# Nanobody mutations against a Bacteroidales alpha-ribazole phosphatase

Target, alpha-ribazole phosphatase from Bacteroidales: MKIVFIRHTSVKVEKGICYGMTDVDVTDTFPEEAAEVRRRLAAYEFDKVYCSPLSRCRKLAAACGHESPVIDRRLLELNFGDWEMRRFDDIDDPVLQEWYDDYINVAPTGGESFMDQQARFIDFINDLKASGHDSVAIFTHGGILAQALVTLRGMTPQEVFADAPVYGAIIEINID

Starting nanobody, numbered sequentially along its chain: EVQLVESGGGLVQAGGSLRLSCVASGILSLSARMAWYRQPPGNERDWVATIVLWWTDYADSVKGRFTVSRDNAKNTLYLQMNSLEPEDTATYYCWDAKHKIWGQGTLVTVSS

Folding the sequences together gives this model.
Amino acid sequence: MKIVFIRHTSVKVEKGICYGMTDVDVTDTFPEEAAEVRRRLAAYEFDKVYCSPLSRCRKLAAACGHESPVIDRRLLELNFGDWEMRRFDDIDDPVLQEWYDDYINVAPTGGESFMDQQARFIDFINDLKASGHDSVAIFTHGGILAQALVTLRGMTPQEVFADAPVYGAIIEINID
Amino acid sequence: EVQLVESGGGLVQAGGSLRLSCVASGILSLSARMAWYRQPPGNERDWVATIVLWWTDYADSVKGRFTVSRDNAKNTLYLQMNSLEPEDTATYYCWDAKHKIWGQGTLVTVSS
């Protein structure tokens, strides 16, 4: 099975704001960014297309010609819980310092750790493996691309950011 | 204890490129939140870029020209600087959000 992961384009959020599952919108540059992603995807044909529920992912999927992807909540970005839409400099939660040390195992208050997100990503991949598709596209977020590199390409969480994607990044992974 | 050591500064002509490195020692892994700042000669320290895991953010003056990245396996933060201008002349500092510490700085001089 060939799996193509696509990270959404640039988002319209103030500098220093923490966000994950909050449904933030795309920038004015979306048409140009989306056109580049569509051009890079032109070499692929997909049996099925999956998408995160968030508008930034759905808009990109539609701009790439995929108007009715399968929506799956397991493809959501990391949930930052109580920190969502707050400036990092303004977060007074003592858990923040623990998270700075160990974002792999520590969850933001009311949110998800990297390992919590990994669990739902693995659950999705197990269903995908059972689907019988040969080539799929997944419109999602940076956190899910990181999970794919760790779980499907054998990278450590510590290594993942060397390949961590820019906005509009495309990662191809083949699984048996 | 915990130390940040910047390197890669130097003299470069306008339009050129440099890659700065910040190696962290005395810790097992980079803090989830790291940043680059710069101090032009005779001026205050200005924010340049921040990285939180895979999220990045940039000062408007460097957006599109500078790229922050991290290599957690090497405990190293990078700043790729392209299309350098004389106004980019400064001492560049790495900053660790957890420990609230600065590196020693690396001087970048951009000549016209």

All structures and binding outcomes here are computed predictions, and none has been measured.

## CDR2 and its surroundings

Q: The first trial mutates the binder's Trp55 to Glu in CDR2. What happens?

A: The mutation is predicted to boost binding. Trp55 lies against target Tyr19, Glu77 and Phe80 and hydrogen-bonds to Tyr19. Glu55 gives up the packing but keeps that bond, adding a hydrogen bond to target Tyr167 and a salt bridge with target Arg7. These polar gains apparently outweigh the like charge of nearby Glu77. Glu55 enters the working design.

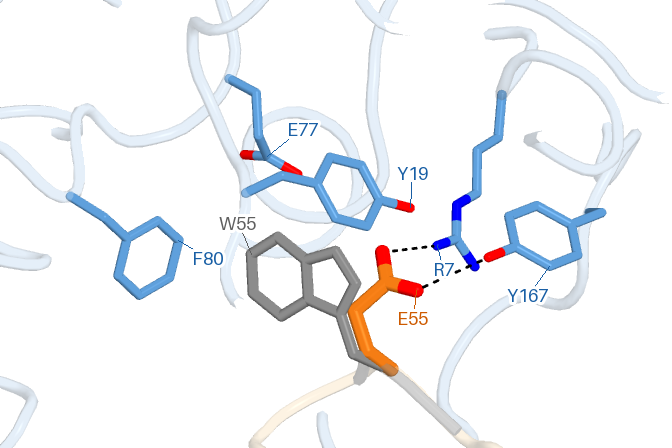
Trp55 to Glu near target Arg7, Tyr19, Glu77, Phe80 and Tyr167, with the old side chain gray, the new one orange and target residues blue. Throughout, dashed lines are the polar contacts of just the one model drawn; the discussion ignores those that don't recur across predictions.

Q: What comes of pairing Ala32 to Val in CDR1 with Leu53 to Val in CDR2?

A: The calculation strongly disfavors the pair, and it is dropped. Ala32 nestles against target Trp99, Tyr100 and Tyr103, with a backbone-to-backbone hydrogen bond to Tyr100, while Leu53 touches target Trp99, Tyr103 and Phe161. The mutant cannot be placed reliably on the target. A branched side chain might crowd position 32, but this trial cannot separate the two mutations.

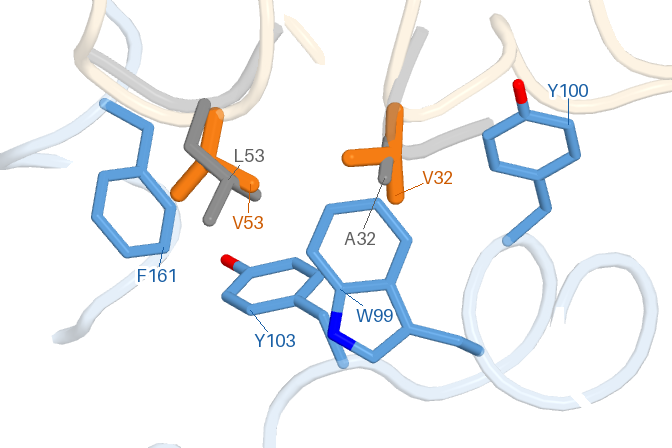
Ala32 to Val and Leu53 to Val beside target Trp99, Tyr100, Tyr103 and Phe161.

Q: How does Glu55 to Val fare?

A: It is predicted to diminish binding, so Glu55 stays. Valine only grazes target Arg7, Tyr19 and Tyr167, and its short hydrocarbon side chain cannot make glutamate's salt bridge or hydrogen bonds. Removing the repulsion with target Glu77 does not seem to compensate.

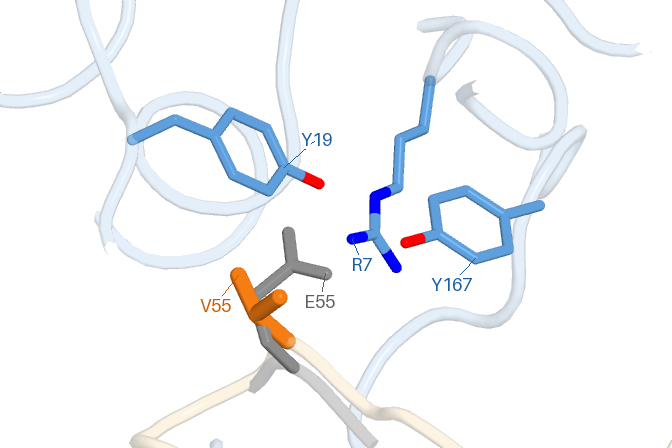
Glu55 to Val with target Arg7, Tyr19 and Tyr167.

Q: What does Ala59 to Tyr do in CDR2?

A: Predicted binding is essentially unchanged, and Ala59 is retained. Alanine just brushes target Lys15, and tyrosine finds no consistent partner, so the added ring probably lies outside the interface.

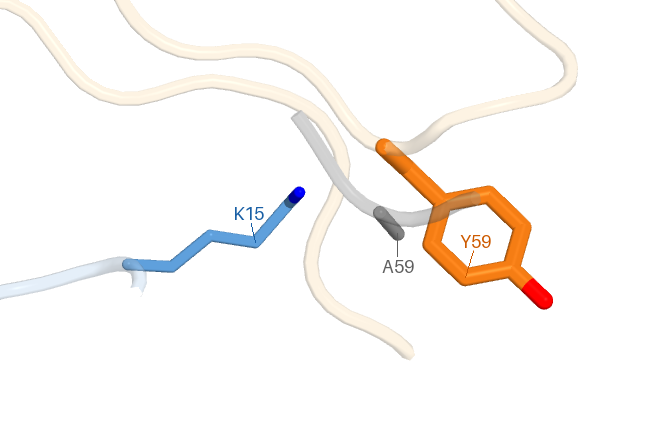
Ala59 to Tyr near target Lys15.

Q: Asp57 to Glu lengthens a CDR2 side chain by one carbon. With what result?

A: The calculation favors it, and Glu57 joins the working design. Both residues rest against target Lys15 and hydrogen-bond to the backbone of target Gly16, but only aspartate forms a salt bridge with Lys15. The contacts therefore do not explain the gain, though the longer side chain may reach Gly16 with less strain.

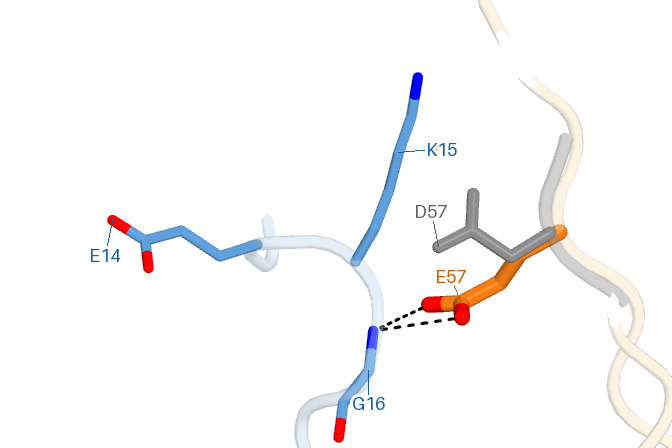
Asp57 to Glu beside target Glu14, Lys15 and Gly16.

## CDR1 and the neighboring aromatic patch

Q: How does the design respond to Ser31 to Pro in CDR1?

A: Proline is predicted to boost binding and is carried forward. Like serine, it makes only glancing contact with target Tyr100, so no new interaction accounts for the result. Its ring restricts the backbone and may steady the loop that presents binder Ala32 and Arg33.

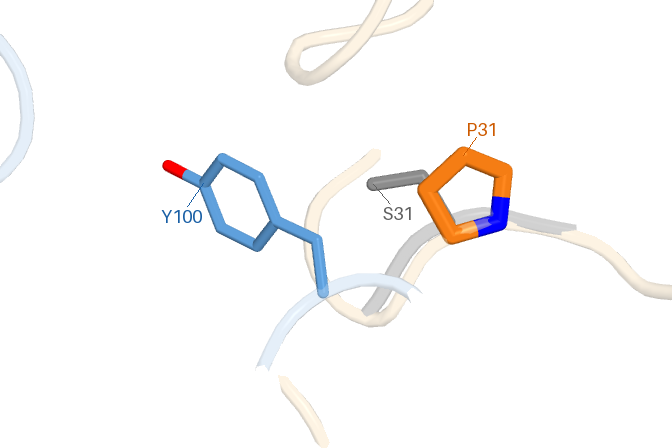
Ser31 to Pro next to target Tyr100.

Q: What follows from Pro31 to Asp together with Arg33 to Tyr, both in CDR1?

A: Together they are predicted to diminish binding sharply, and neither is kept. Tyr33 still lies against target Phe88 and Tyr100 but lacks arginine's salt bridge with target Asp89. Asp31 loses proline's light touch on Tyr100. Elsewhere, binder Ala32 loses its packing and backbone hydrogen bond with Tyr100, and binder Glu57 no longer rests on target Lys15. The lost charge pair, a looser loop or both could be responsible.

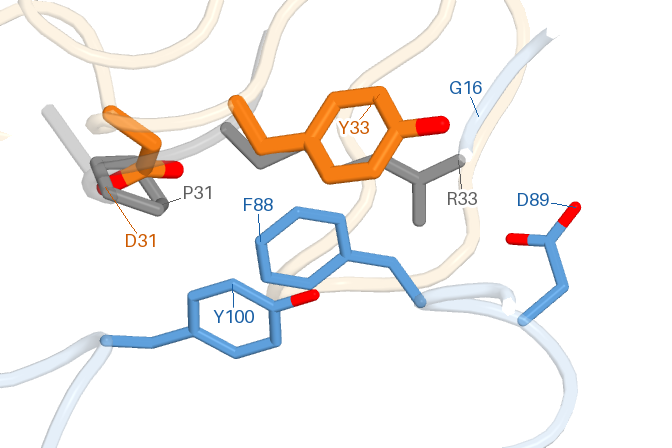
Pro31 to Asp and Arg33 to Tyr with target Gly16, Phe88, Asp89 and Tyr100.

Q: What is the effect of Leu28 to Pro, earlier in CDR1?

A: The calculation is about neutral on it, and the working design keeps Leu28. Neither residue makes lasting contact with the target. A backbone hydrogen bond between binder framework Arg70 and target Ala162 disappears, apparently at little cost.

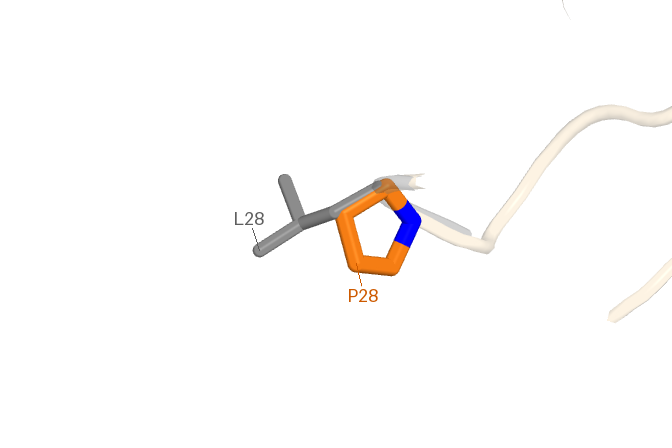
Leu28 to Pro, with no target residue close enough to be drawn.

Q: This trial combines Ser29 to Tyr in CDR1 with Leu53 to Pro and Thr56 to Ser in CDR2. How does it turn out?

A: The combination is heavily disfavored by the calculation and is set aside. Pro53 touches the same target residues as leucine: Trp99, Tyr103 and Phe161. Positions 29 and 56 lose faint contacts with target Asp101 and Ala164, respectively. Binder Trp54 loses its hydrogen bond to target Glu77 and its packing against Glu77 and Leu78. Proline may distort the backbone and displace its neighbor, although no single mutation can be blamed.

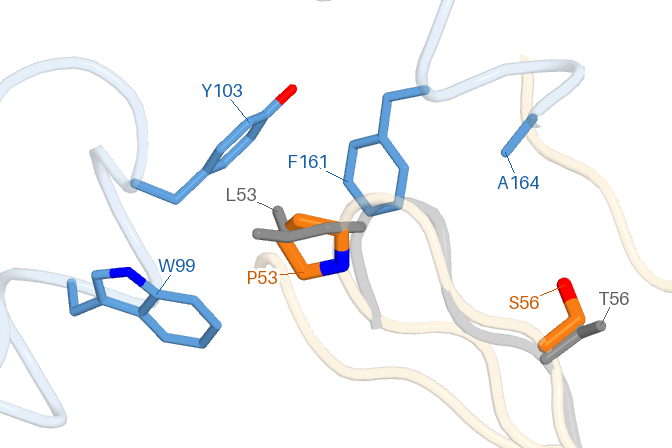
Leu53 to Pro and Thr56 to Ser near target Trp99, Tyr103, Phe161 and Ala164.

Q: What about Arg33 to Val on its own?

A: A large drop in binding is predicted, so Arg33 remains. Arginine stretches along target Phe88 and Tyr100 and pairs with target Asp89, whereas the valine mutant yields no trustworthy bound structure. Valine has neither the reach nor the charge. Since Tyr33 kept the packing in another disfavored design, the salt bridge probably matters in its own right.

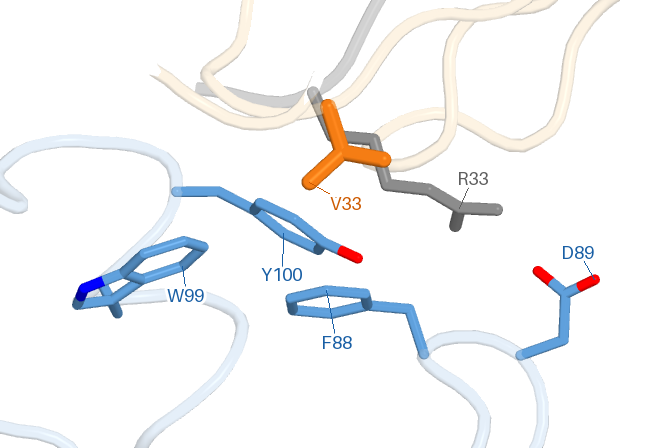
Arg33 to Val with target Phe88, Asp89, Trp99 and Tyr100.

## CDR3 and the target's Asp101

Q: Lys98 to Glu reverses a charge in CDR3. What is the outcome?

A: It is predicted to diminish binding severely and is discarded. Lys98 lies against target Tyr100 and Asp101, forming a salt bridge with the latter. With glutamate, no convincing complex emerges, plausibly because attraction to Asp101 turns into repulsion.

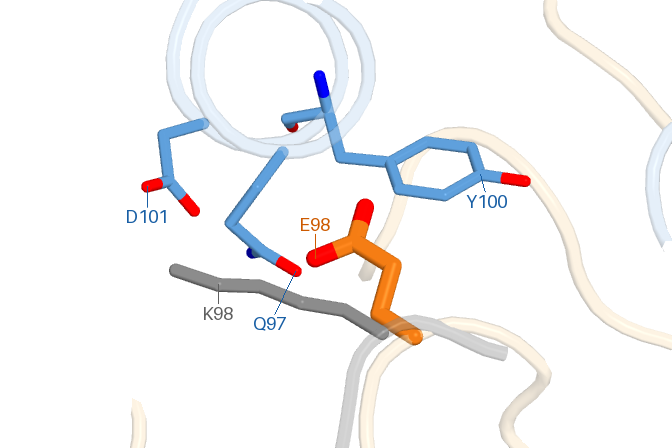
Lys98 to Glu beside target Gln97, Tyr100 and Asp101.

Q: How do Leu28 to Pro and Lys98 to Arg perform together?

A: The pair is favored by the calculation, and both enter the working design. Arg98 preserves lysine's contacts, and its broad guanidinium tip lets it also touch target Gln97 and hydrogen-bond to that residue's backbone. Binder Pro31 settles against target Tyr100, while binder Ala32 loses contact with target Tyr103 and the Arg70 bond to target Ala162 again disappears. Pro28 remains clear of the target and was neutral alone, so Arg98 is the likely source of the gain.

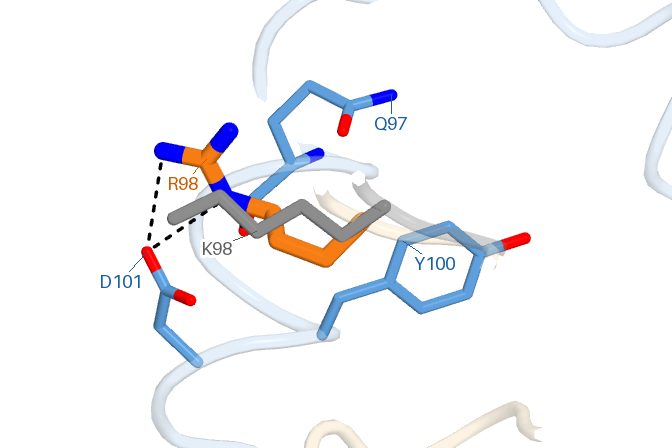
Lys98 to Arg with target Gln97, Tyr100 and Asp101.

Q: What does His99 to Arg do at the next CDR3 position?

A: It leaves predicted binding about where it was and is not adopted. Histidine has no stable target contact, whereas Arg99 forms a salt bridge with target Asp101, and binder Ala32 regains target Tyr103. Because binder Arg98 already pairs with Asp101, another positive charge may add little.

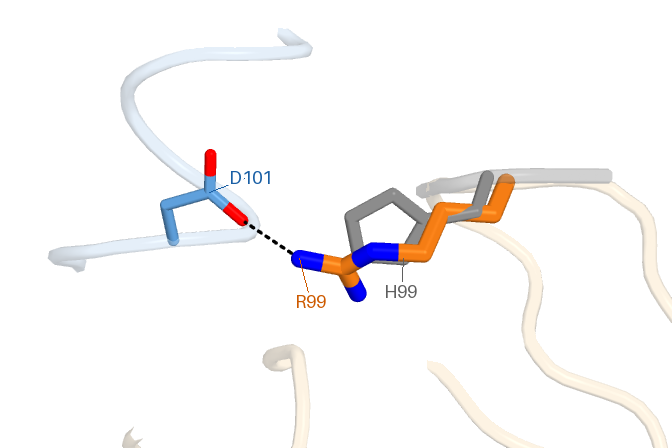
His99 to Arg near target Asp101.

## CDR2 and the surface around target Phe161

Q: What results from Leu53 to Val, Trp54 to Met and Tyr58 to Asn, all in CDR2?

A: The trio is predicted to boost binding, and all three are kept. Val53 retains target Trp99 and Tyr103 and adds Phe161, which leucine no longer reaches in the working design. Trp54 hydrogen-bonds to target Glu77 and touches Glu77, Leu78, Phe114, Gly142, Gly143 and Phe161. The slimmer, flexible Met54 keeps Gly142 and Phe161 and trades the rest for target Ala146 and Ala164. Tyr58 only skims target Lys15, while Asn58 makes a backbone hydrogen bond to it.

Binder Ala32 and Asn72 both pick up target Tyr103, and binder Glu55 loses its bond to target Tyr167. The loop may sit more comfortably, but the credit cannot be divided. Val53's presence here also suggests that Val32 was the problem in the earlier double mutant.

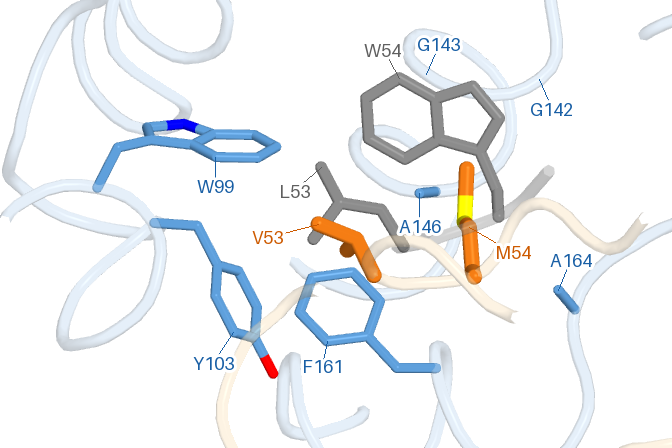
Leu53 to Val and Trp54 to Met among target Trp99, Tyr103, Gly142, Ala146, Phe161 and Ala164.

Q: What happens with Pro31 to Thr, Val53 to Ala and Glu57 to Leu?

A: The calculation disfavors this set by a wide margin, and the working design stands. Thr31 only grazes target Tyr100 and Asp101, where proline sat firmly against Tyr100. The smaller Ala53 keeps target Trp99 and Tyr103 but loses Phe161. Leu57 still touches target Lys15 but cannot hydrogen-bond to target Gly16 through its side chain. Binder Asn72 also loses its bond to Tyr103. Any of these losses could contribute.

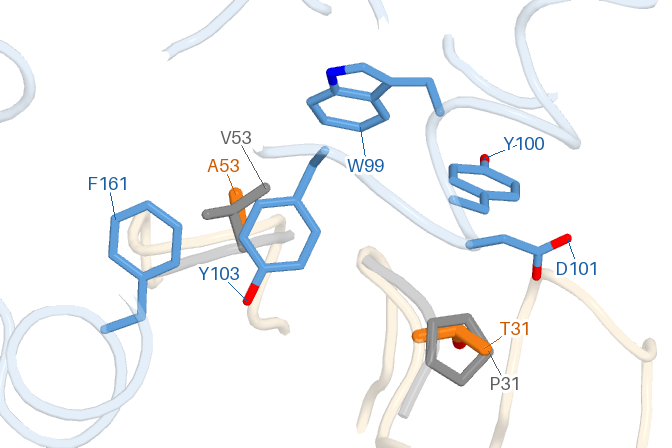
Pro31 to Thr and Val53 to Ala beside target Trp99, Tyr100, Asp101, Tyr103 and Phe161.

## The whole interface

The best design carries Pro28, Pro31, Val53, Met54, Glu55, Glu57, Asn58 and Arg98. It is predicted to bind far better than the starting nanobody, with a confidently modelled interface.

Its sequence: EVQLVESGGGLVQAGGSLRLSCVASGIPSLPARMAWYRQPPGNERDWVATIVVMETENADSVKGRFTVSRDNAKNTLYLQMNSLEPEDTATYYCWDARHKIWGQGTLVTVSS

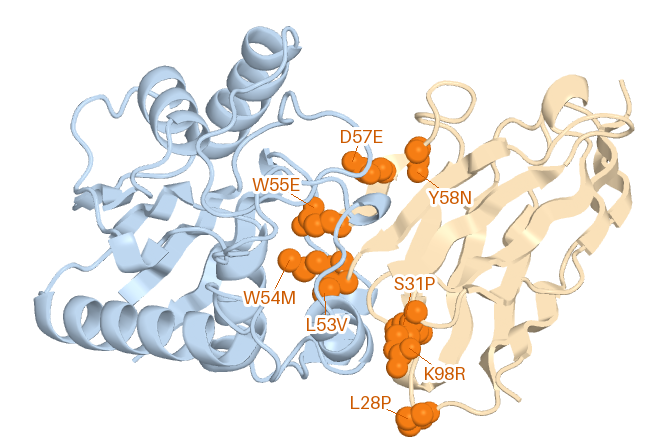
The final complex, with the target pale blue, the binder pale orange and side chains that differ from the start shown as orange spheres.

The predictions favor a binder that covers the target's aromatic patch of Phe88, Trp99, Tyr100, Tyr103 and Phe161 and matches the charges around it. In CDR1, that means proline at 31, probably a small residue at 32, and arginine at 33 to reach target Asp89. In CDR3, position 98 calls for a positive charge facing target Asp101, preferably arginine.

In CDR2, the favored arrangement has hydrophobic residues at 52 to 54, with Val53 and Met54 supported only as part of a set that includes Asn58. Glutamate suits 55, opposite target Arg7, and 57, beside the backbone of target Gly16. Binder framework residues Trp47, Asp60, Arg70 and Asn72 add contacts but are untested.

The predictions argue against valine at 33 or 55 and glutamate at 98. Evidence from combined mutations also cautions against extra bulk at 32, proline or alanine at 53, and replacing Pro31, Arg33 or Glu57. The single mutations tried at 28, 59 and 99 make little computed difference.